# A helical minibinder against a MoaB/Mog domain

A glutamate projects from a helix of the target, a MoaB/Mog domain-containing protein, with small side chains and a leucine nearby and an arginine toward either end. A 65-residue minibinder lays two helices across this surface. All structures and binding outcomes here are predicted by computation, and none has been measured.

Target sequence: MNTAHVVTVSDGVFHGKREDKSGAALVDVLSRGGFEVGAPEVVPDEAGRISEAVLTAVARGVDLVVTTGGTGLGPRDVTPQTLSALFAYEVPGFGEAMRRAGVAGTPMAALSRSIAGVRDRTLIISVPGSMSGATESLKAVMPVVGHAIQLLHGDTSHS

Starting binder: NRMKKALIKILRPIHRKVVTKILNTQIQLRQNPYDGKKRKKLQKKLRKLERKFMILVEMIERLKQ

Folding the sequences together gives this model.
Amino acid sequence: MNTAHVVTVSDGVFHGKREDKSGAALVDVLSRGGFEVGAPEVVPDEAGRISEAVLTAVARGVDLVVTTGGTGLGPRDVTPQTLSALFAYEVPGFGEAMRRAGVAGTPMAALSRSIAGVRDRTLIISVPGSMSGATESLKAVMPVVGHAIQLLHGDTSHS
Amino acid sequence: NRMKKALIKILRPIHRKVVTKILNTQIQLRQNPYDGKKRKKLQKKLRKLERKFMILVEMIERLKQ
């Protein structure tokens, strides 16, 4: 069974001003997708705090990290550039698939800077902060996530 | 217990400093894609920081148990 960790990146949730609906929804999607996943970890929109949460999950050997939030164009939207600095390499097809799914519903999805990449043996996926954007994005890539994890672990049996 | 919580409280700022250094070193690597000499120096620094990070993660996780 693959393991997952959800990181909610939100000043509002971190300071207790909003409920973490997006993090909870992502946990539900991952659990139904066969992942062992705990409660979301909440961090503010700060590069150091995002890095700490993600690096700690990688160090624990988590197979998949999903972050939600901080993917827009605002001054505190720092998640994509923070995560990009941590990747050994980017997997551009994930971002492409997520934006394609989102644009089918609204052209505003083109503004999302959602990305995915690999560090060590962990797949890391950044999705939007809204509940609908987060779940739609994750669902769009779920069909290939399990295989991507198998490849990271050296399992290429169907190649 | 109280002793383990106090130790975690001491370790947390040290852990965050190491994380910040890792992030900054990674940024410097991406900003210098073609300077092989500088990249080797930064990669050596990064390996040392990652070892420190792993030790701190292990210490904190053991204290939480």

Each variant mutates the best design so far and is compared with it.

## The polar edges

Problem: Binder Arg30, in helix 1, hydrogen-bonds to the backbone of target Ser84 and Phe87 and rests against Ala85. What is the predicted binding consequence of Arg30 to Glu?

Solution: Decline. The binder can no longer be placed reliably. Glutamate cannot donate hydrogen bonds to backbone carbonyls, which probably favor a positive neighbor.

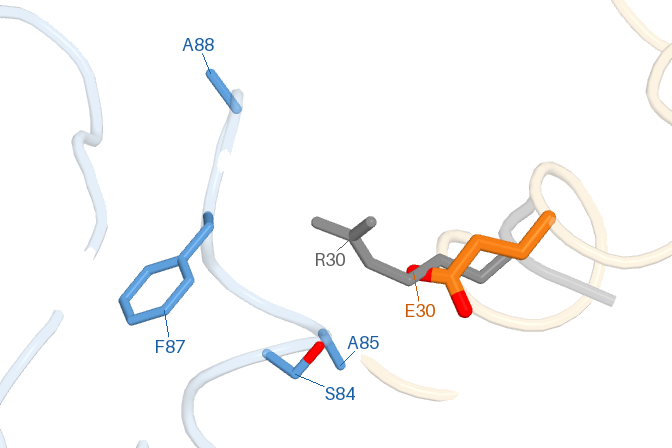
Arg30 to Glu near target Ser84, Ala85 and Phe87, with the old side chain gray, the new one orange and target residues blue. These views use one predicted model apiece and draw its polar contacts as dashes; the description keeps to bonds found in a majority of the models.

Problem: Binder Glu61, in helix 2, forms a salt bridge with target Arg60. If we swap Glu61 to Lys, does the binder hold on any differently?

Solution: Yes, its predicted hold weakens, and its position becomes uncertain. The likely cause is that an attractive pair becomes a repulsive one.

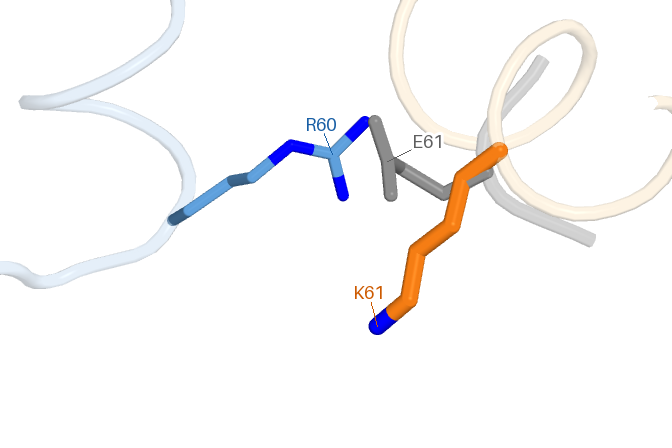
Glu61 to Lys beside target Arg60.

Problem: Binder Glu50, in helix 2, makes a salt bridge to target Arg119. Should I prioritize Glu50 to Asp when choosing binders to make?

Solution: No, predicted binding falls, and no dependable arrangement emerges. Aspartate keeps the charge but has less reach, which may matter in this starting design.

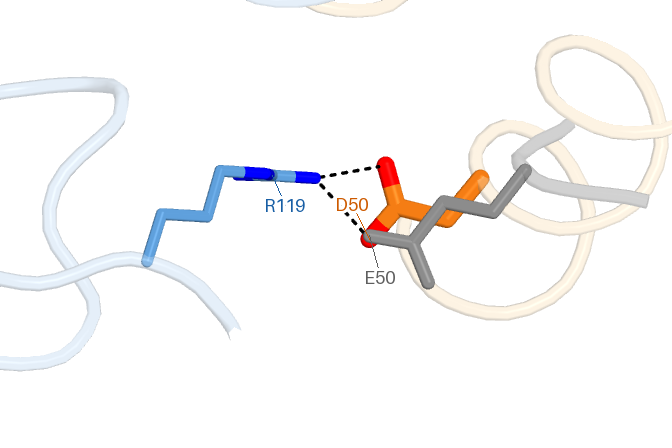
Glu50 to Asp beside target Arg119.

Problem: Binder Glu61 pairs with target Arg60. Does Glu61 to Leu help or hurt?

Solution: It hurts predicted binding and leaves the complex poorly defined. Since neutral leucine and positive lysine both fare worse, the salt bridge itself seems valuable.

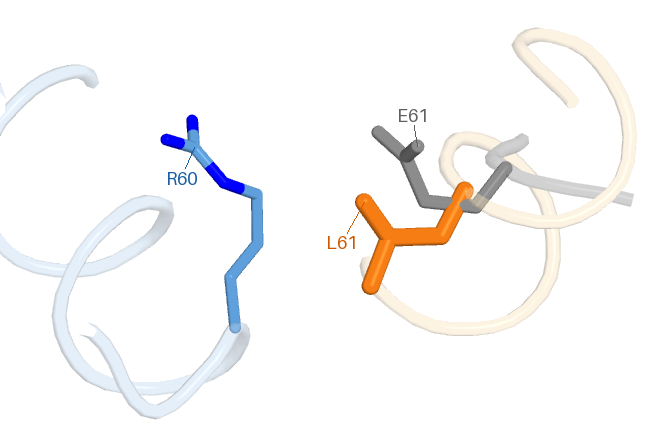
Glu61 to Leu beside target Arg60.

Problem: Binder Arg30 contacts target Ala85 and the backbone of Ser84 and Phe87. Does the Arg30 to Lys variant hold on more tightly?

Solution: Seemingly yes, by a large predicted margin. Lysine keeps the positive charge but only grazes target Ser84, so its contacts do not explain the gain. Lys30 is carried forward.

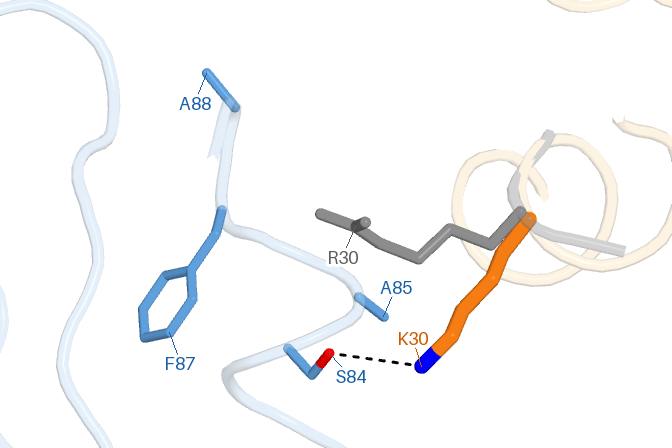
Arg30 to Lys near target Ser84, Ala85 and Phe87.

## The face of helix 1

Problem: Binder Leu23 lies against target Ala47. Would you expect Leu23 to Arg to help the binder engage?

Solution: No, it is predicted to hinder engagement greatly, with no clear docking position. A long, charged side chain probably suits this small nonpolar patch poorly.

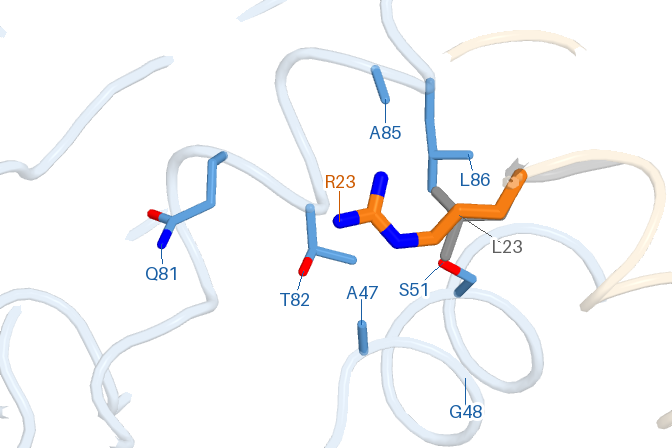
Leu23 to Arg among target Ala47, Ser51, Thr82 and Leu86.

Problem: Binder Val19 sits against target Ser51 and Glu52. What is the predicted binding consequence of Val19 to Tyr?

Solution: Decline. The drop is large, and the binder's placement is unresolved. The ring is probably too bulky for the gap between binder and target helices.

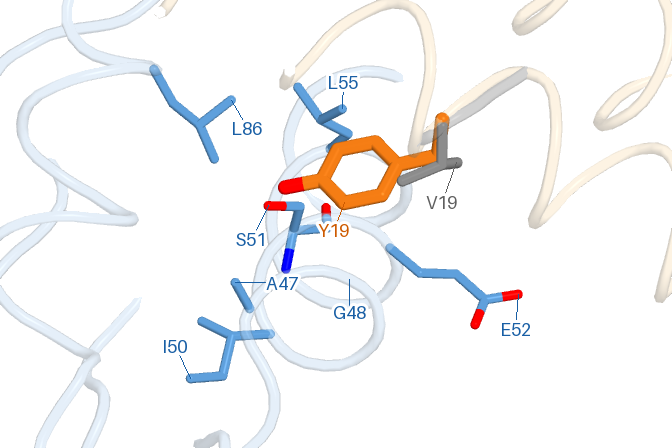
Val19 to Tyr, laid onto the earlier design's pose, near target Ser51, Glu52 and Leu55.

Problem: Binder Leu23 touches target Ala47. If we swap Leu23 to Val, does the binder hold on any differently?

Solution: Yes, its modelled hold loosens. Valine merely brushes target Ser51, Ala85 and Leu86. Binder Gln26 gains a hydrogen bond to the backbone of target Phe87, but binder Arg16 loses its salt bridge to target Glu52, and binder Glu50 nears the like-charged target Asp120. Position 23 seems to need leucine's reach as well as its nonpolar character.

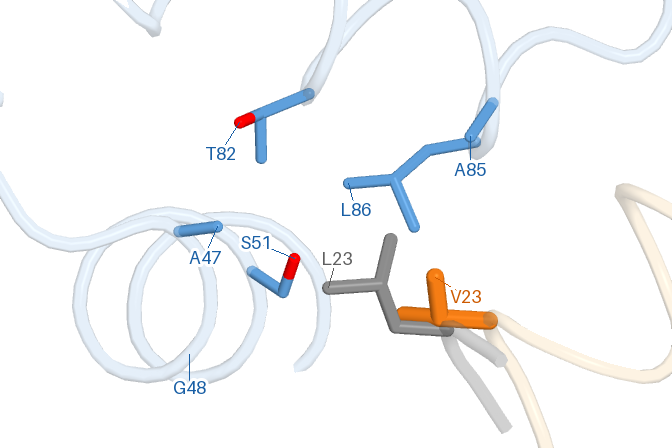
Leu23 to Val among target Ala47, Ser51, Ala85 and Leu86.

Problem: Binder His15 leans on target Glu52. Should I prioritize His15 to Lys?

Solution: Yes, predicted binding rises sharply. Lysine stays against target Glu52, adds a salt bridge to it and hydrogen-bonds to target Thr56, while binder Val57 gains contact with target Ala59. A flexible, reliably positive side chain likely complements the glutamate better than mostly neutral histidine. Lys15 joins Lys30 in the best design so far.

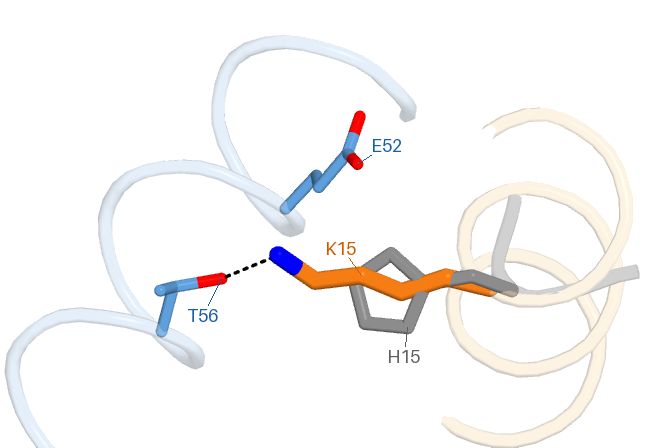
His15 to Lys beside target Glu52 and Thr56.

## Along the target's central helix

Problem: Binder Phe53, in helix 2, covers target Leu55, Thr56 and Ala59. Does Phe53 to Tyr help or hurt?

Solution: It hurts predicted binding badly, and no trustworthy complex results. The added hydroxyl may crowd this largely nonpolar patch or be buried without a partner.

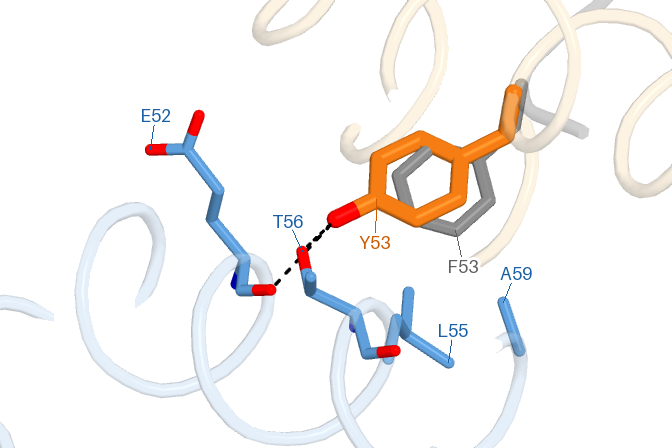
Phe53 to Tyr near target Leu55, Thr56 and Ala59.

Problem: Binder Val19 now touches target Ser51, Glu52 and Leu55. Does the Val19 to Ala variant hold on more tightly?

Solution: Seemingly yes, as predicted binding improves. Alanine contacts only target Glu52, but binder Leu23 now reaches target Thr82. A smaller side chain may let helix 1 settle more snugly. Ala19 is carried forward with both lysines.

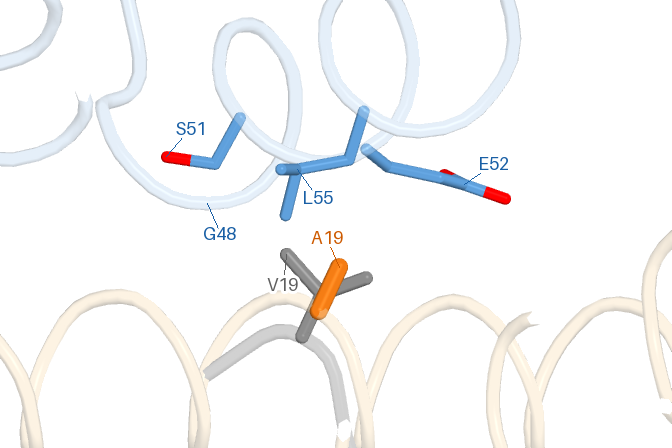
Val19 to Ala near target Ser51, Glu52 and Leu55.

Problem: Binder Phe53 still rests on target Leu55, Thr56 and Ala59. Would you expect Phe53 to His to help engagement?

Solution: No, it is expected to hinder it. Histidine retains only target Leu55, and binder Lys15 no longer nestles against target Glu52. The smaller, more polar ring probably covers the patch less well.

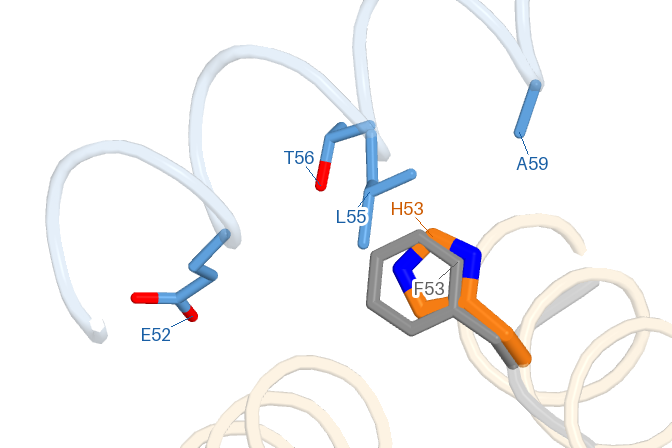
Phe53 to His near target Glu52, Leu55, Thr56 and Ala59.

Problem: Binder Ala19 contacts target Glu52. What is the predicted binding consequence of Ala19 to Met?

Solution: Decline. It is steep, although methionine touches target Ser51, Glu52 and Leu55, and binder Leu23, Phe53 and Glu61 gain contact with target Gly48, Glu52 and Arg60, respectively. Meanwhile, binder Arg16, Ile22 and Leu23 lose their respective packing against target Arg49, Leu55 and Thr82. Bulk here likely shifts helix 1, so added contacts need not mean a better fit.

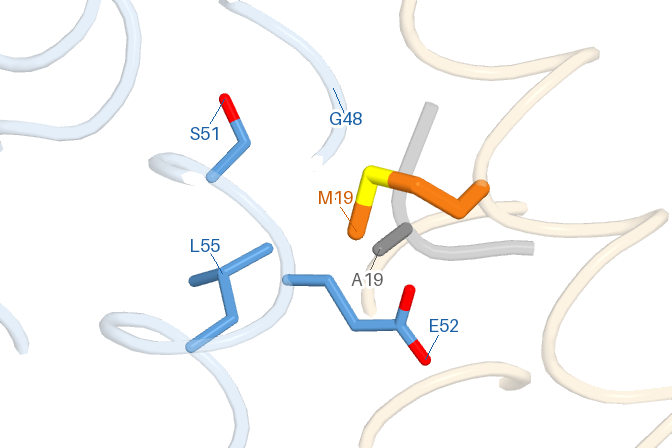
Ala19 to Met near target Ser51, Glu52 and Leu55.

Problem: Binder Val57, in helix 2, lies against target Thr56 and Ala59. If we swap Val57 to Ser, does the binder hold on any differently?

Solution: Yes, its computed grip weakens. Serine only skims target Ala59, and binder Lys15 loses its salt bridge to target Glu52. Valine's nonpolar bulk may help steady that pairing.

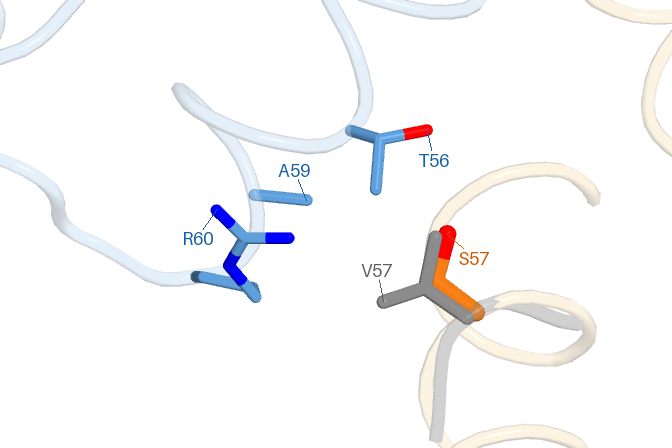
Val57 to Ser near target Thr56, Ala59 and Arg60.

## Helix 2 and the start of helix 1

Problem: Binder Glu50 still pairs with target Arg119, now in a design carrying Lys15, Ala19 and Lys30. Should I prioritize Glu50 to Asp here?

Solution: There is no particular reason to, as predicted binding is about unchanged. Aspartate keeps the salt bridge. The same mutation sets the starting design back, so better support elsewhere may make the shorter reach tolerable. Glu50 stays.

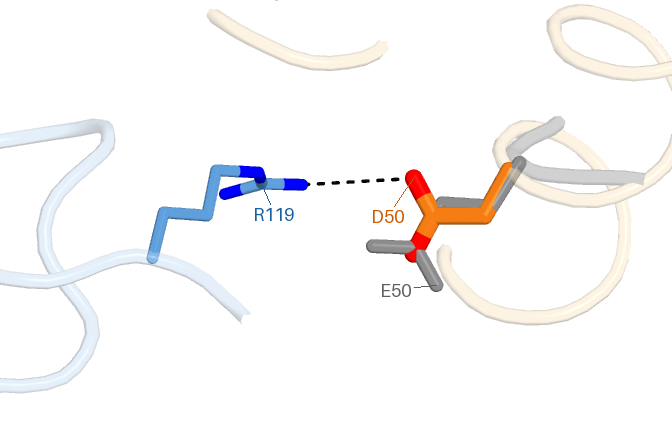
Glu50 to Asp beside target Arg119.

Problem: Binder Ala6, early in helix 1, makes no lasting contact with the target. Does Ala6 to Lys help or hurt?

Solution: Neither, by prediction. Lysine also finds no consistent partner, presumably because it lies too far from the target. Ala6 stays.

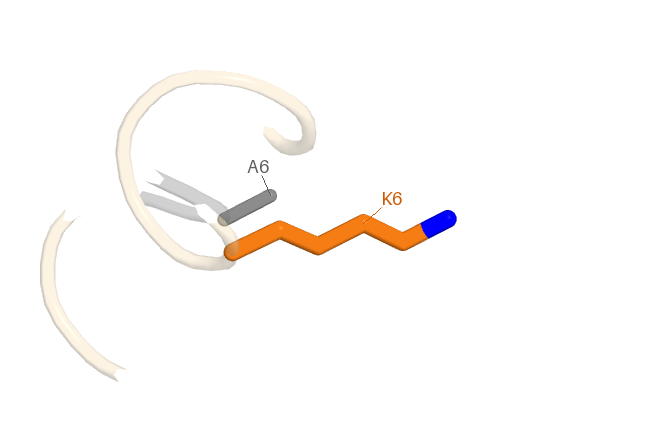
Ala6 to Lys, with no target residue close enough to be drawn.

Problem: Binder Phe53 spans target Leu55, Thr56 and Ala59. Does the Phe53 to Met variant hold on more tightly?

Solution: Seemingly not, as its predicted grip stays similar. Methionine contacts target Leu55 and Thr56 but not Ala59. Set beside tyrosine and histidine, this suggests that nonpolar bulk matters more than an aromatic ring. Phe53 stays.

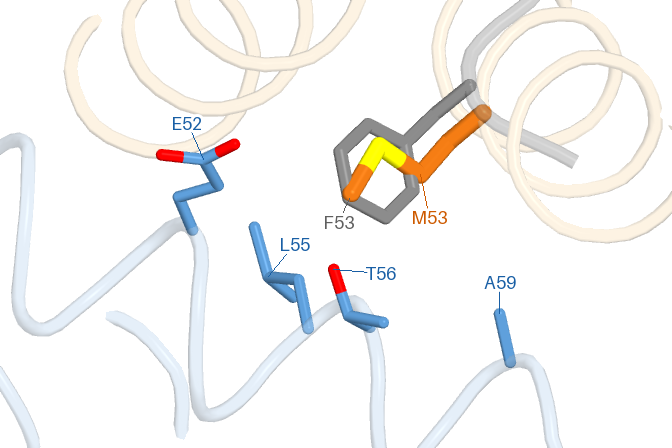
Phe53 to Met near target Leu55, Thr56 and Ala59.

## The whole interface

The best design overall combines His15 to Lys, Val19 to Ala and Arg30 to Lys. It is predicted to bind far better than the start, with a confidently modelled interface.

Final binder: NRMKKALIKILRPIKRKVATKILNTQIQLKQNPYDGKKRKKLQKKLRKLERKFMILVEMIERLKQ

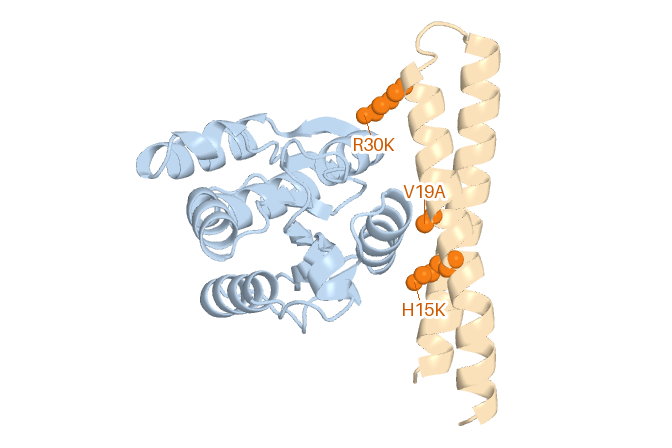
The final complex, with the target pale blue, the binder pale orange and the side chains that differ from the start as orange spheres.

At the center, the predictions favor lysine at binder position 15, facing target Glu52 and Thr56, and a small side chain at 19, where alanine outranks valine. Around these, they favor nonpolar residues: leucine at 23 against target Ala47, Thr82 and Leu86, and phenylalanine or methionine at 53 with valine at 57 over target Leu55, Thr56 and Ala59.

At the edges, they favor lysine at binder position 30, which in the final model hydrogen-bonds to the backbone of target Ser84, and acidic residues at 50 and 61, opposite target Arg119 and Arg60. Glutamate is the safer choice at 50. They argue against bulk at 19, arginine or a shorter side chain at 23, negative charge at 30, polar replacements at 53 or 57, and losing the acid at 61.